Engineer: The target is a bacterial glutathione reductase, with this sequence: MDELFREVQLFLAAPSEHRDEFDASDALIWVDWGDEDESVLSYLNDILPETAQIDYECTDSETERGFDILLKKDGEAHVIPYATDAADRDTTLKAAQEYLAPAYEIRWYMGSLGSDTLAFAALPTDNWQKLEREFGAEQVTYYFAPIHADSQMFEMDVDEVFDLLEQRKQ

The starting binder is: GLSEEEYEEEMEALLEYAEELVKEYKEIKERAREEIEDYREFKRKMRKIKREIMRELREEFPELDPDDIQKAKYFQLFLFAKLGR

Co-folded model of the target and the binder:
Amino acid sequence: MDELFREVQLFLAAPSEHRDEFDASDALIWVDWGDEDESVLSYLNDILPETAQIDYECTDSETERGFDILLKKDGEAHVIPYATDAADRDTTLKAAQEYLAPAYEIRWYMGSLGSDTLAFAALPTDNWQKLEREFGAEQVTYYFAPIHADSQMFEMDVDEVFDLLEQRKQ
Amino acid sequence: GLSEEEYEEEMEALLEYAEELVKEYKEIKERAREEIEDYREFKRKMRKIKREIMRELREEFPELDPDDIQKAKYFQLFLFAKLGR
Repeated sequence: MDELFREVQLFLAAPSEHRDEFDASDALIWVDWGDEDESVLSYLNDILPETAQIDYECTDSETERGFDILLKKDGEAHVIPYATDAADRDTTLKAAQEYLAPAYEIRWYMGSLGSDTLAFAALPTDNWQKLEREFGAEQVTYYFAPIHADSQMFEMDVDEVFDLLEQRKQ
Repeated sequence: GLSEEEYEEEMEALLEYAEELVKEYKEIKERAREEIEDYREFKRKMRKIKREIMRELREEFPELDPDDIQKAKYFQLFLFAKLGR
């Protein structure tokens, strides 16, 4: 965990200079439209310490989707509320964020915007606060966008992606 | 710079070349998915190849707006990923 924080810290100190190294780092998980929703959770657990890992279970479902994902926390289980039978990585990421709050935050690495594979980091909330004190909240959120209930990530179409890329140049 | 007609001709060539490179990427991805067990290594290899595609497109079409090149590459990759081609 301290290594992942330091990799993010190094990147934020000089993003243009460290982008290639950071993109290859273990601080990021990379998710594409071909990944199943349970893979997103498995990838997140690879960057979370054992004590913070998401306890999930896939169960058989009568829907066309064929299974549901249960998130198990504090002796209770909650089904991820997918709206359709298709893979829905945005809903999975939002459910994971709700699960990890308030101790951990997942953020969308904005260097992956405009790619067919999106990247995410997960750090303790305190670590994000330290980064924001060091580099300013505007700098940190510019590169690592928080995930909210209304966030669009994999749901964005091509025009929306490129409109956002243009807005970010300003 | 290019005239409007010349730019359109170059854009058509860009789209054709991007399609060819993405087809090669798809073949490499299918083979790599079978051969590479570690998902992080697989993902790193795929990202490296996509960066090389962008580099090749920029070198081949130096007179086109880099944003148009990026859109052409993204469109081909998006169709591949979204439609499962």

Analyst: However plausible they seem, all the structures and binding effects here are computed, not measured.

Engineer: The first step mutates Tyr39 to His in the binder's second helix, from a start with no reliable placement on the target. Does the binder become less sticky?

Analyst: No, it is predicted to become far stickier, and this becomes the reference. His39 rests against target Tyr43 and hydrogen-bonds to target Asp46. Its compact, polar ring probably suits an aromatic neighbour beside an acid.

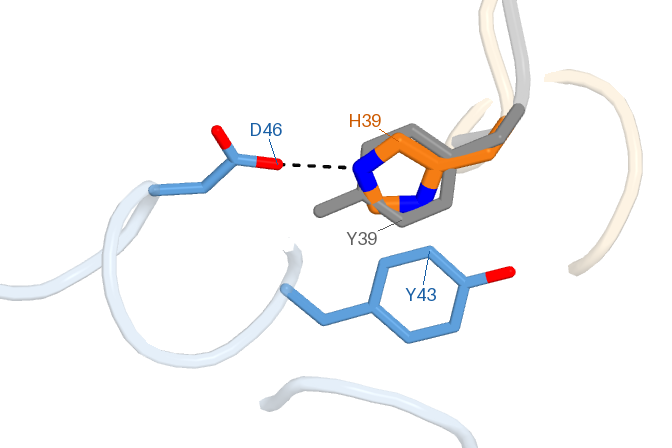
Binder Tyr39 to His beside target Tyr43 and Asp46, with the old side chain gray, the new orange and target residues blue. Dashes in these pictures mark polar contacts in a single prediction; the description keeps to bonds found in a majority of the models.

Engineer: Next come Arg33 to Ala, Lys43 to Arg, Lys50 to Tyr and Tyr74 to Ile. On the target, Arg33 pairs with Asp32; Lys43 with Asp32 and Asp35, beside Trp30 and Tyr43; and Lys50 with Asp116 and Thr117. Tyr74 covers target Trp33, Gly114, Ser115, Val158, Val161 and Phe162. What happens to complex formation?

Analyst: It is predicted to be disfavoured, so the reference stays. The binder shifts. Arg43 keeps its salt bridges, but Ala33 and Tyr50 make none, and Ile74 reaches only target Gly114 and Phe162. Lost charge pairing and coverage could both contribute.

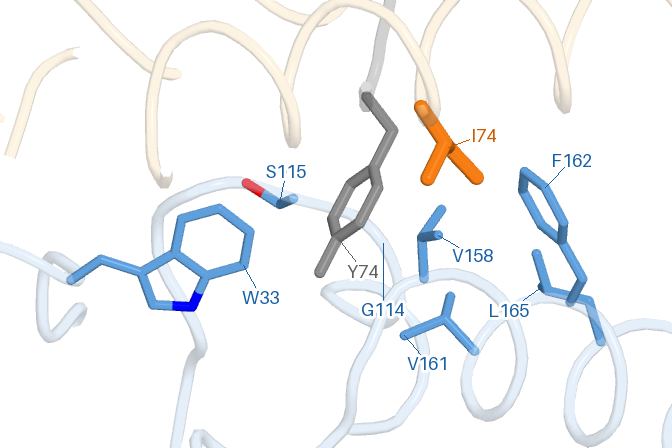
Binder Tyr74 to Ile, with target residues including Trp33, Val158 and Phe162.

Engineer: Take Lys82 to Ile, in the third helix. The lysine lies against target Trp33 and hydrogen-bonds to the target's Phe154 backbone. Is affinity gained or lost?

Analyst: Predicted affinity falls sharply, and the mutation is dropped. Ile82 still meets Trp33 but cannot make that hydrogen bond, and binder Tyr74 and Ala81 lose Trp33. The lysine may steady this particular arrangement.

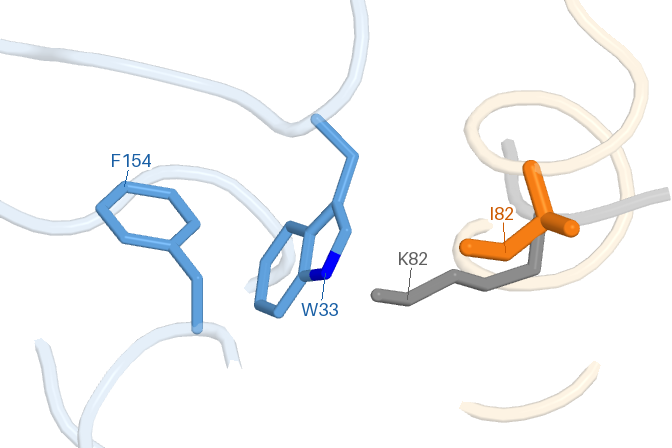
Binder Lys82 to Ile near target Trp33 and Phe154.

Engineer: Would Lys43 to His, Phe78 to Val, Lys82 to Ile and Arg85 to Gln together hurt sticking? Phe78 touches target Trp33 and Val158, while Arg85 has no lasting partner.

Analyst: No, no real effect is predicted, and the reference stands. His43 trades its salt bridges for a hydrogen bond to the target's Trp30 backbone, Val78 meets target Asp116, and Ile82 and Gln85 sit free. Something offsets the cost of Ile82, but no mutation can be singled out.

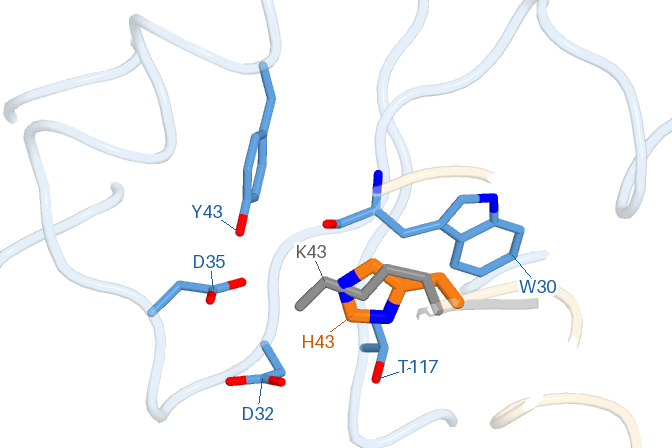
Binder Lys43 to His among target Trp30, Asp32, Asp35, Tyr43 and Thr117.

Engineer: Lys71, in the third helix, pairs with target Asp159 and touches target Phe162. Is binding diminished by Lys71 to Met?

Analyst: Yes, predicted binding is diminished, so lysine stays. Met71 nestles against target Phe162, Leu165 and Lys169, but that packing apparently fails to repay the lost salt bridge.

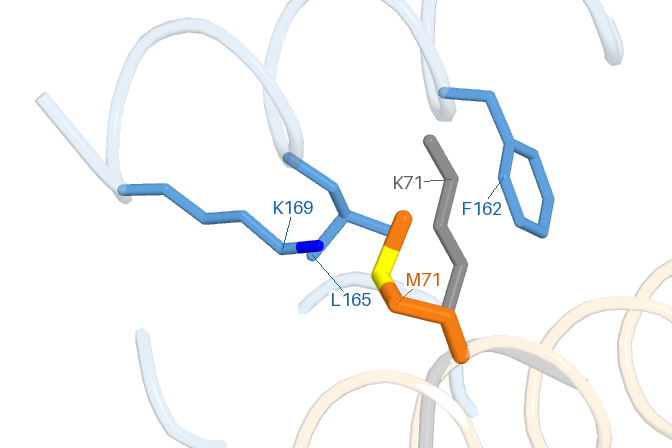
Binder Lys71 to Met near target Phe162, Leu165 and Lys169, with the old binder overlaid on the new pose.

Engineer: Now try Arg33 to Ala, His39 to Arg, Tyr74 to Asp and Arg85 to Gln. The first three hold target Asp32, the Tyr43 and Asp46 site, and the Phe162 patch, respectively. Is the binder less sticky?

Analyst: Yes, far less in the prediction, with no dependable placement left, so none is kept. Putting a carboxylate against a hydrophobic patch on an acidic target is a plausible cause, as is losing His39.

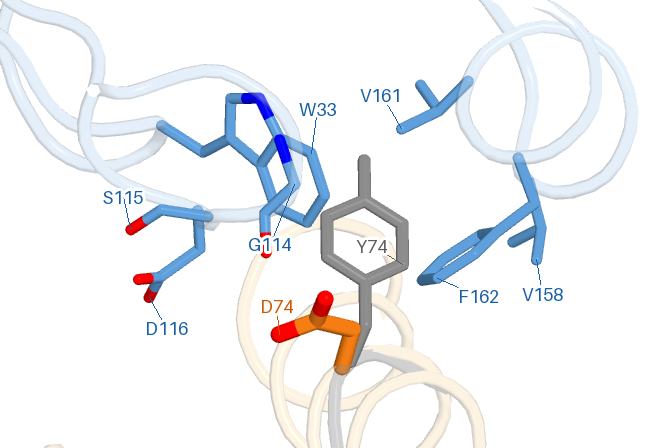
Binder Tyr74 to Asp, overlaid on the earlier pose, near target residues including Trp33, Asp116 and Phe162.

Engineer: How does complex formation respond to Lys43 to His with Phe75 to Tyr? Lys43 bridges target Asp32 and Asp35, and Phe75, in the third helix, has no regular partner.

Analyst: It is predicted to be disfavoured, and the reference holds. His43 touches target Trp30 and Thr117 without salt bridges, while Tyr75 only grazes target Val158 and Phe162, probably too little to compensate.

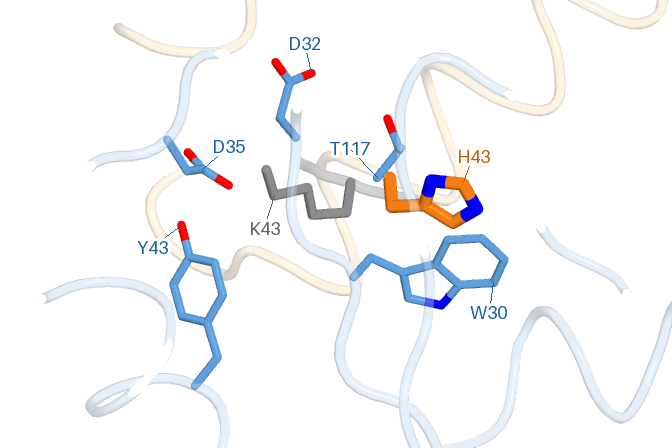
Binder Lys43 to His, with target Trp30, Asp32, Asp35, Tyr43 and Thr117.

Engineer: Suppose Lys43 to His joins Lys82 to Ile, replacing the lysines that reach target Asp32, Asp35, Trp33 and Phe154. Does affinity rise or fall?

Analyst: It is predicted to fall, so the pair is discarded. His43 bonds to the target's Trp30 backbone, but Ile82 finds no partner. Removing positive charges may be costly on this acidic surface.

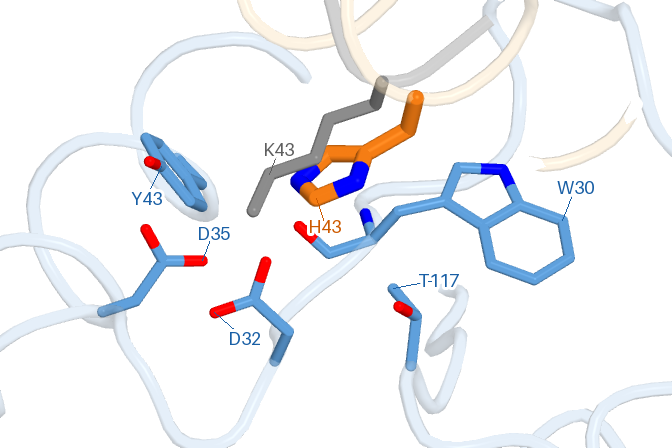
Binder Lys43 to His beside target Trp30, Asp32, Asp35, Tyr43 and Thr117.

Engineer: Would Lys43 to His alone hurt, given the lysine's links to those target aspartates?

Analyst: Yes, it is predicted to hurt, and the reference is unchanged. His43 again bonds to the target's Trp30 backbone, and binder Arg33 picks up target Asp35. Still, a mostly neutral histidine seems a poor substitute in this arrangement.

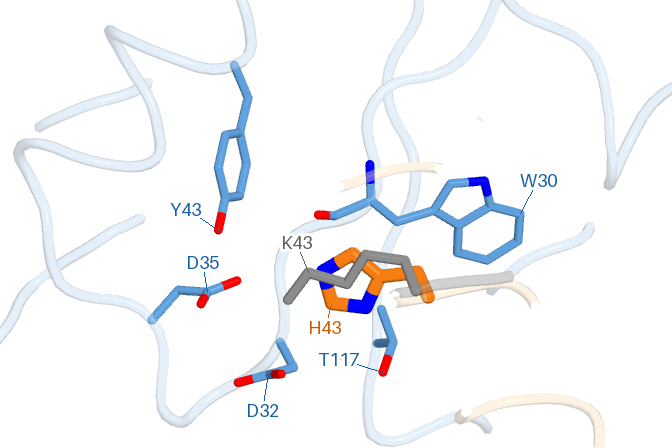
Binder Lys43 to His, shown against target Trp30, Asp32, Asp35, Tyr43 and Thr117.

Engineer: And is binding diminished by Phe75 to Tyr alone, where the phenylalanine holds nothing on the target?

Analyst: Yes, it is modelled as diminished, so it is set aside. Tyr75 holds nothing either. Binder Lys71, Tyr74 and Lys82 lose interactions, though the contacts don't reveal why.

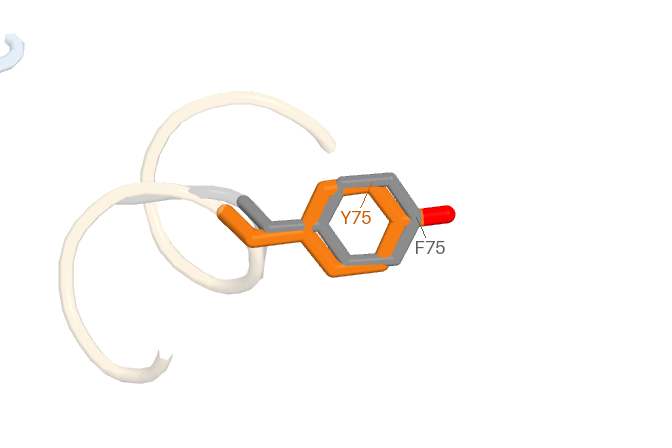
Binder Phe75 to Tyr, with no target residue close enough to draw.

Engineer: This step combines Lys43 to His, Tyr74 to Ser, Phe78 to Thr and Lys82 to Ile. Lys43 pairs with the target's aspartates, while the others surround target Trp33, with both rings also reaching target Val158. Does the binder become less sticky?

Analyst: No, it is predicted to be far stickier, and this is the new reference. The binder settles differently. His43 and Ser74 hydrogen-bond to the target backbone at Trp30 and Gly114, respectively. Thr78 meets target Val158, Val161 and Phe162, and Ile82 meets target Trp33, Asp157 and Val158. Binder Tyr25 and Lys29 gain target Asp116.

His43 with Ile82 was unfavourable before, so adding Ser74 and Thr78 makes the difference, though their shares are unknown. Smaller side chains may let the third helix seat where Ile82 fits.

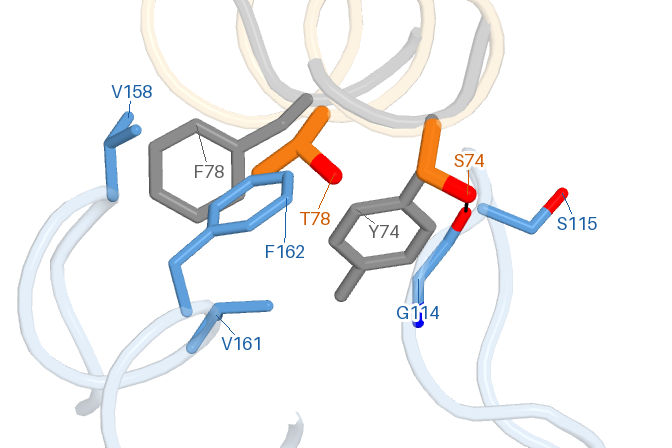
Binder Tyr74 to Ser and Phe78 to Thr near target Gly114, Ser115, Val158, Val161 and Phe162, with the old binder overlaid on the new pose.

Engineer: Phe75 now touches target Phe162, and Ala81 touches target Trp33 and Asp116. What do Phe75 to Tyr and Ala81 to Gly do to complex formation?

Analyst: It is predicted to be favoured, and both enter the reference. Tyr75 spans target Val158 and Phe162, while Gly81 only brushes the alanine's partners. The reseated helix may give tyrosine a surface it lacked earlier, but glycine could also contribute.

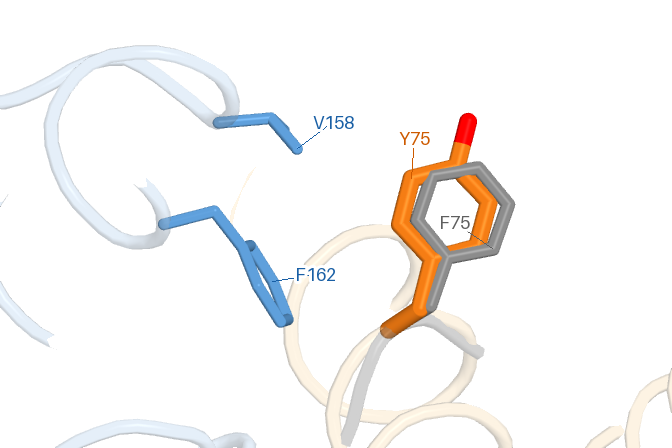
Binder Phe75 to Tyr beside target Val158 and Phe162.

Engineer: Consider Lys29 to Asn, His43 to Gly, Arg47 to Lys and Phe80 to Trp. On the target, Lys29 bridges Asp32 and Asp116, His43 holds Trp30, Arg47 holds Asp23 and Trp30, and Phe80 touches Asp116. Is affinity gained or lost?

Analyst: A loss is predicted, so the reference remains. The binder docks another way, with Lys47 pairing with target Asp32 and Asp35. Asn29 and Trp80 disengage and Gly43 hardly makes contact, which probably outweighs the new pairing.

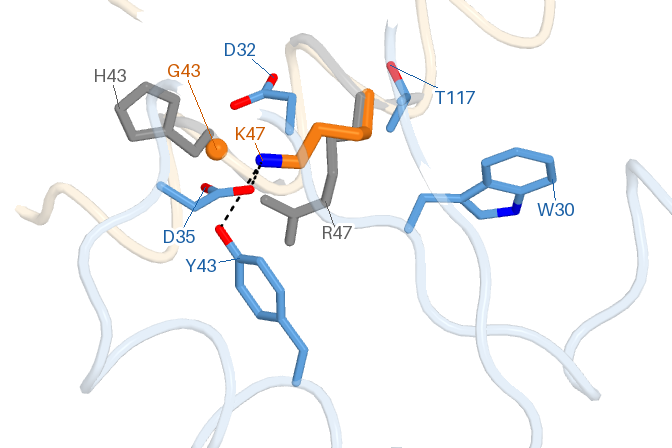
Binder Arg47 to Lys and His43 to Gly near target Trp30, Asp32, Asp35, Tyr43 and Thr117, with the old binder overlaid on the new pose.

Engineer: Leu83, late in the third helix, has no consistent target partner. Would Leu83 to Tyr hurt?

Analyst: No, no real effect is expected, and leucine stays. Tyr83 reaches target Val158, but binder Thr78 loses target Phe162, so the changes may cancel.

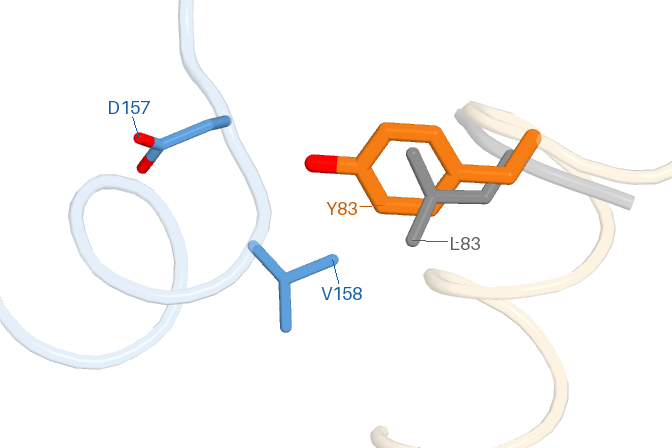
Binder Leu83 to Tyr near target Asp157 and Val158.

Engineer: Is binding diminished by Tyr17 to Arg, at a first-helix position that doesn't engage the target?

Analyst: No, predicted binding is about the same, and the reference is kept. Arg17 also stays out of the interface.

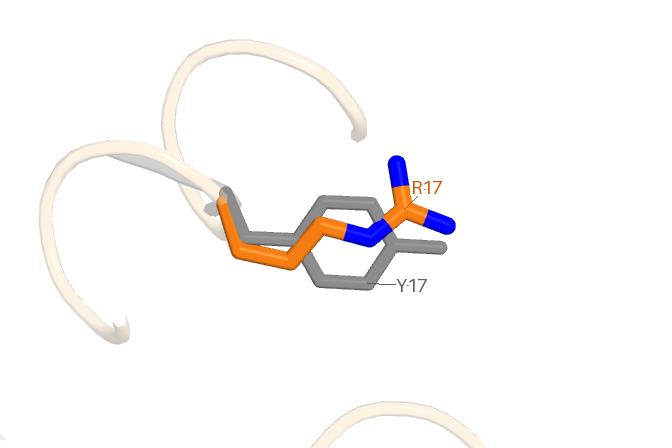
Binder Tyr17 to Arg, with no target residue near enough to draw.

Engineer: Glu59, in the second helix, likewise lacks a target partner. Does Glu59 to Arg make the binder less sticky?

Analyst: No, it is predicted to be about equally sticky, and it isn't adopted. Arg59 finds no partner, suggesting that positive charge needs an acid within reach.

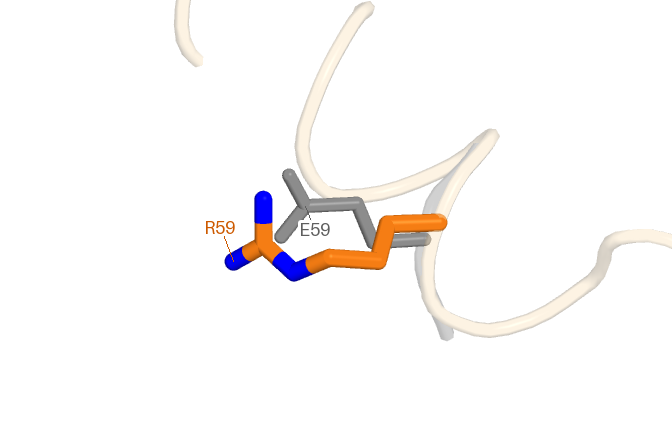
Binder Glu59 to Arg, with no target residue in drawing range.

Engineer: Which design is best overall?

Analyst: The one carrying His39, His43, Ser74, Tyr75, Thr78, Gly81 and Ile82, predicted to bind far better than the start, with a confidently modelled interface: GLSEEEYEEEMEALLEYAEELVKEYKEIKERAREEIEDHREFHRKMRKIKREIMRELREEFPELDPDDIQKAKSYQLTLFGILGR

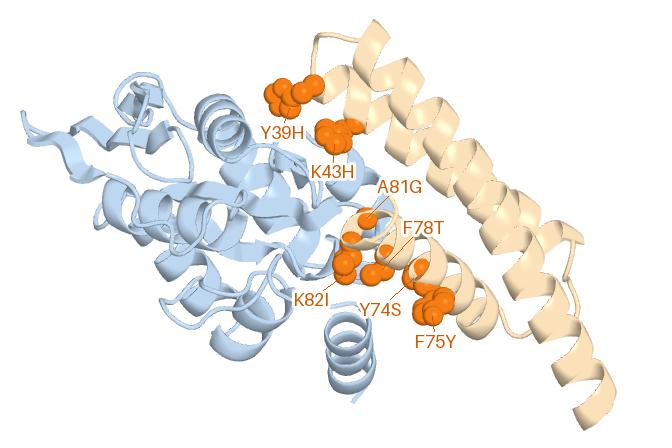
The final complex, with the target pale blue, the binder pale orange and side chains that differ from the start as orange spheres.

Engineer: What does this target want from a binder?

Analyst: The predictions favour positive side chains placed against its acids: binder Lys29, Arg33, Arg40 and Lys50 pair with target Asp26, Asp32 and Asp116. They favour histidine at binder position 39, against target Tyr43 and Asp46, while binder His43 and Arg47 hold target Trp30.

Along the target's Gly114, Trp33, Val158 and Phe162 surface, they favour a combination: small polar residues at binder positions 74 and 78, tyrosine at 75 alongside glycine at 81, and isoleucine at 82.

They caution against trading away salt bridges without compensation and, less certainly, against an acid at 74. Avoid adopting these mutations piecemeal, since His43, Tyr75 and Ile82 each lower predicted binding when added alone to the His39 design.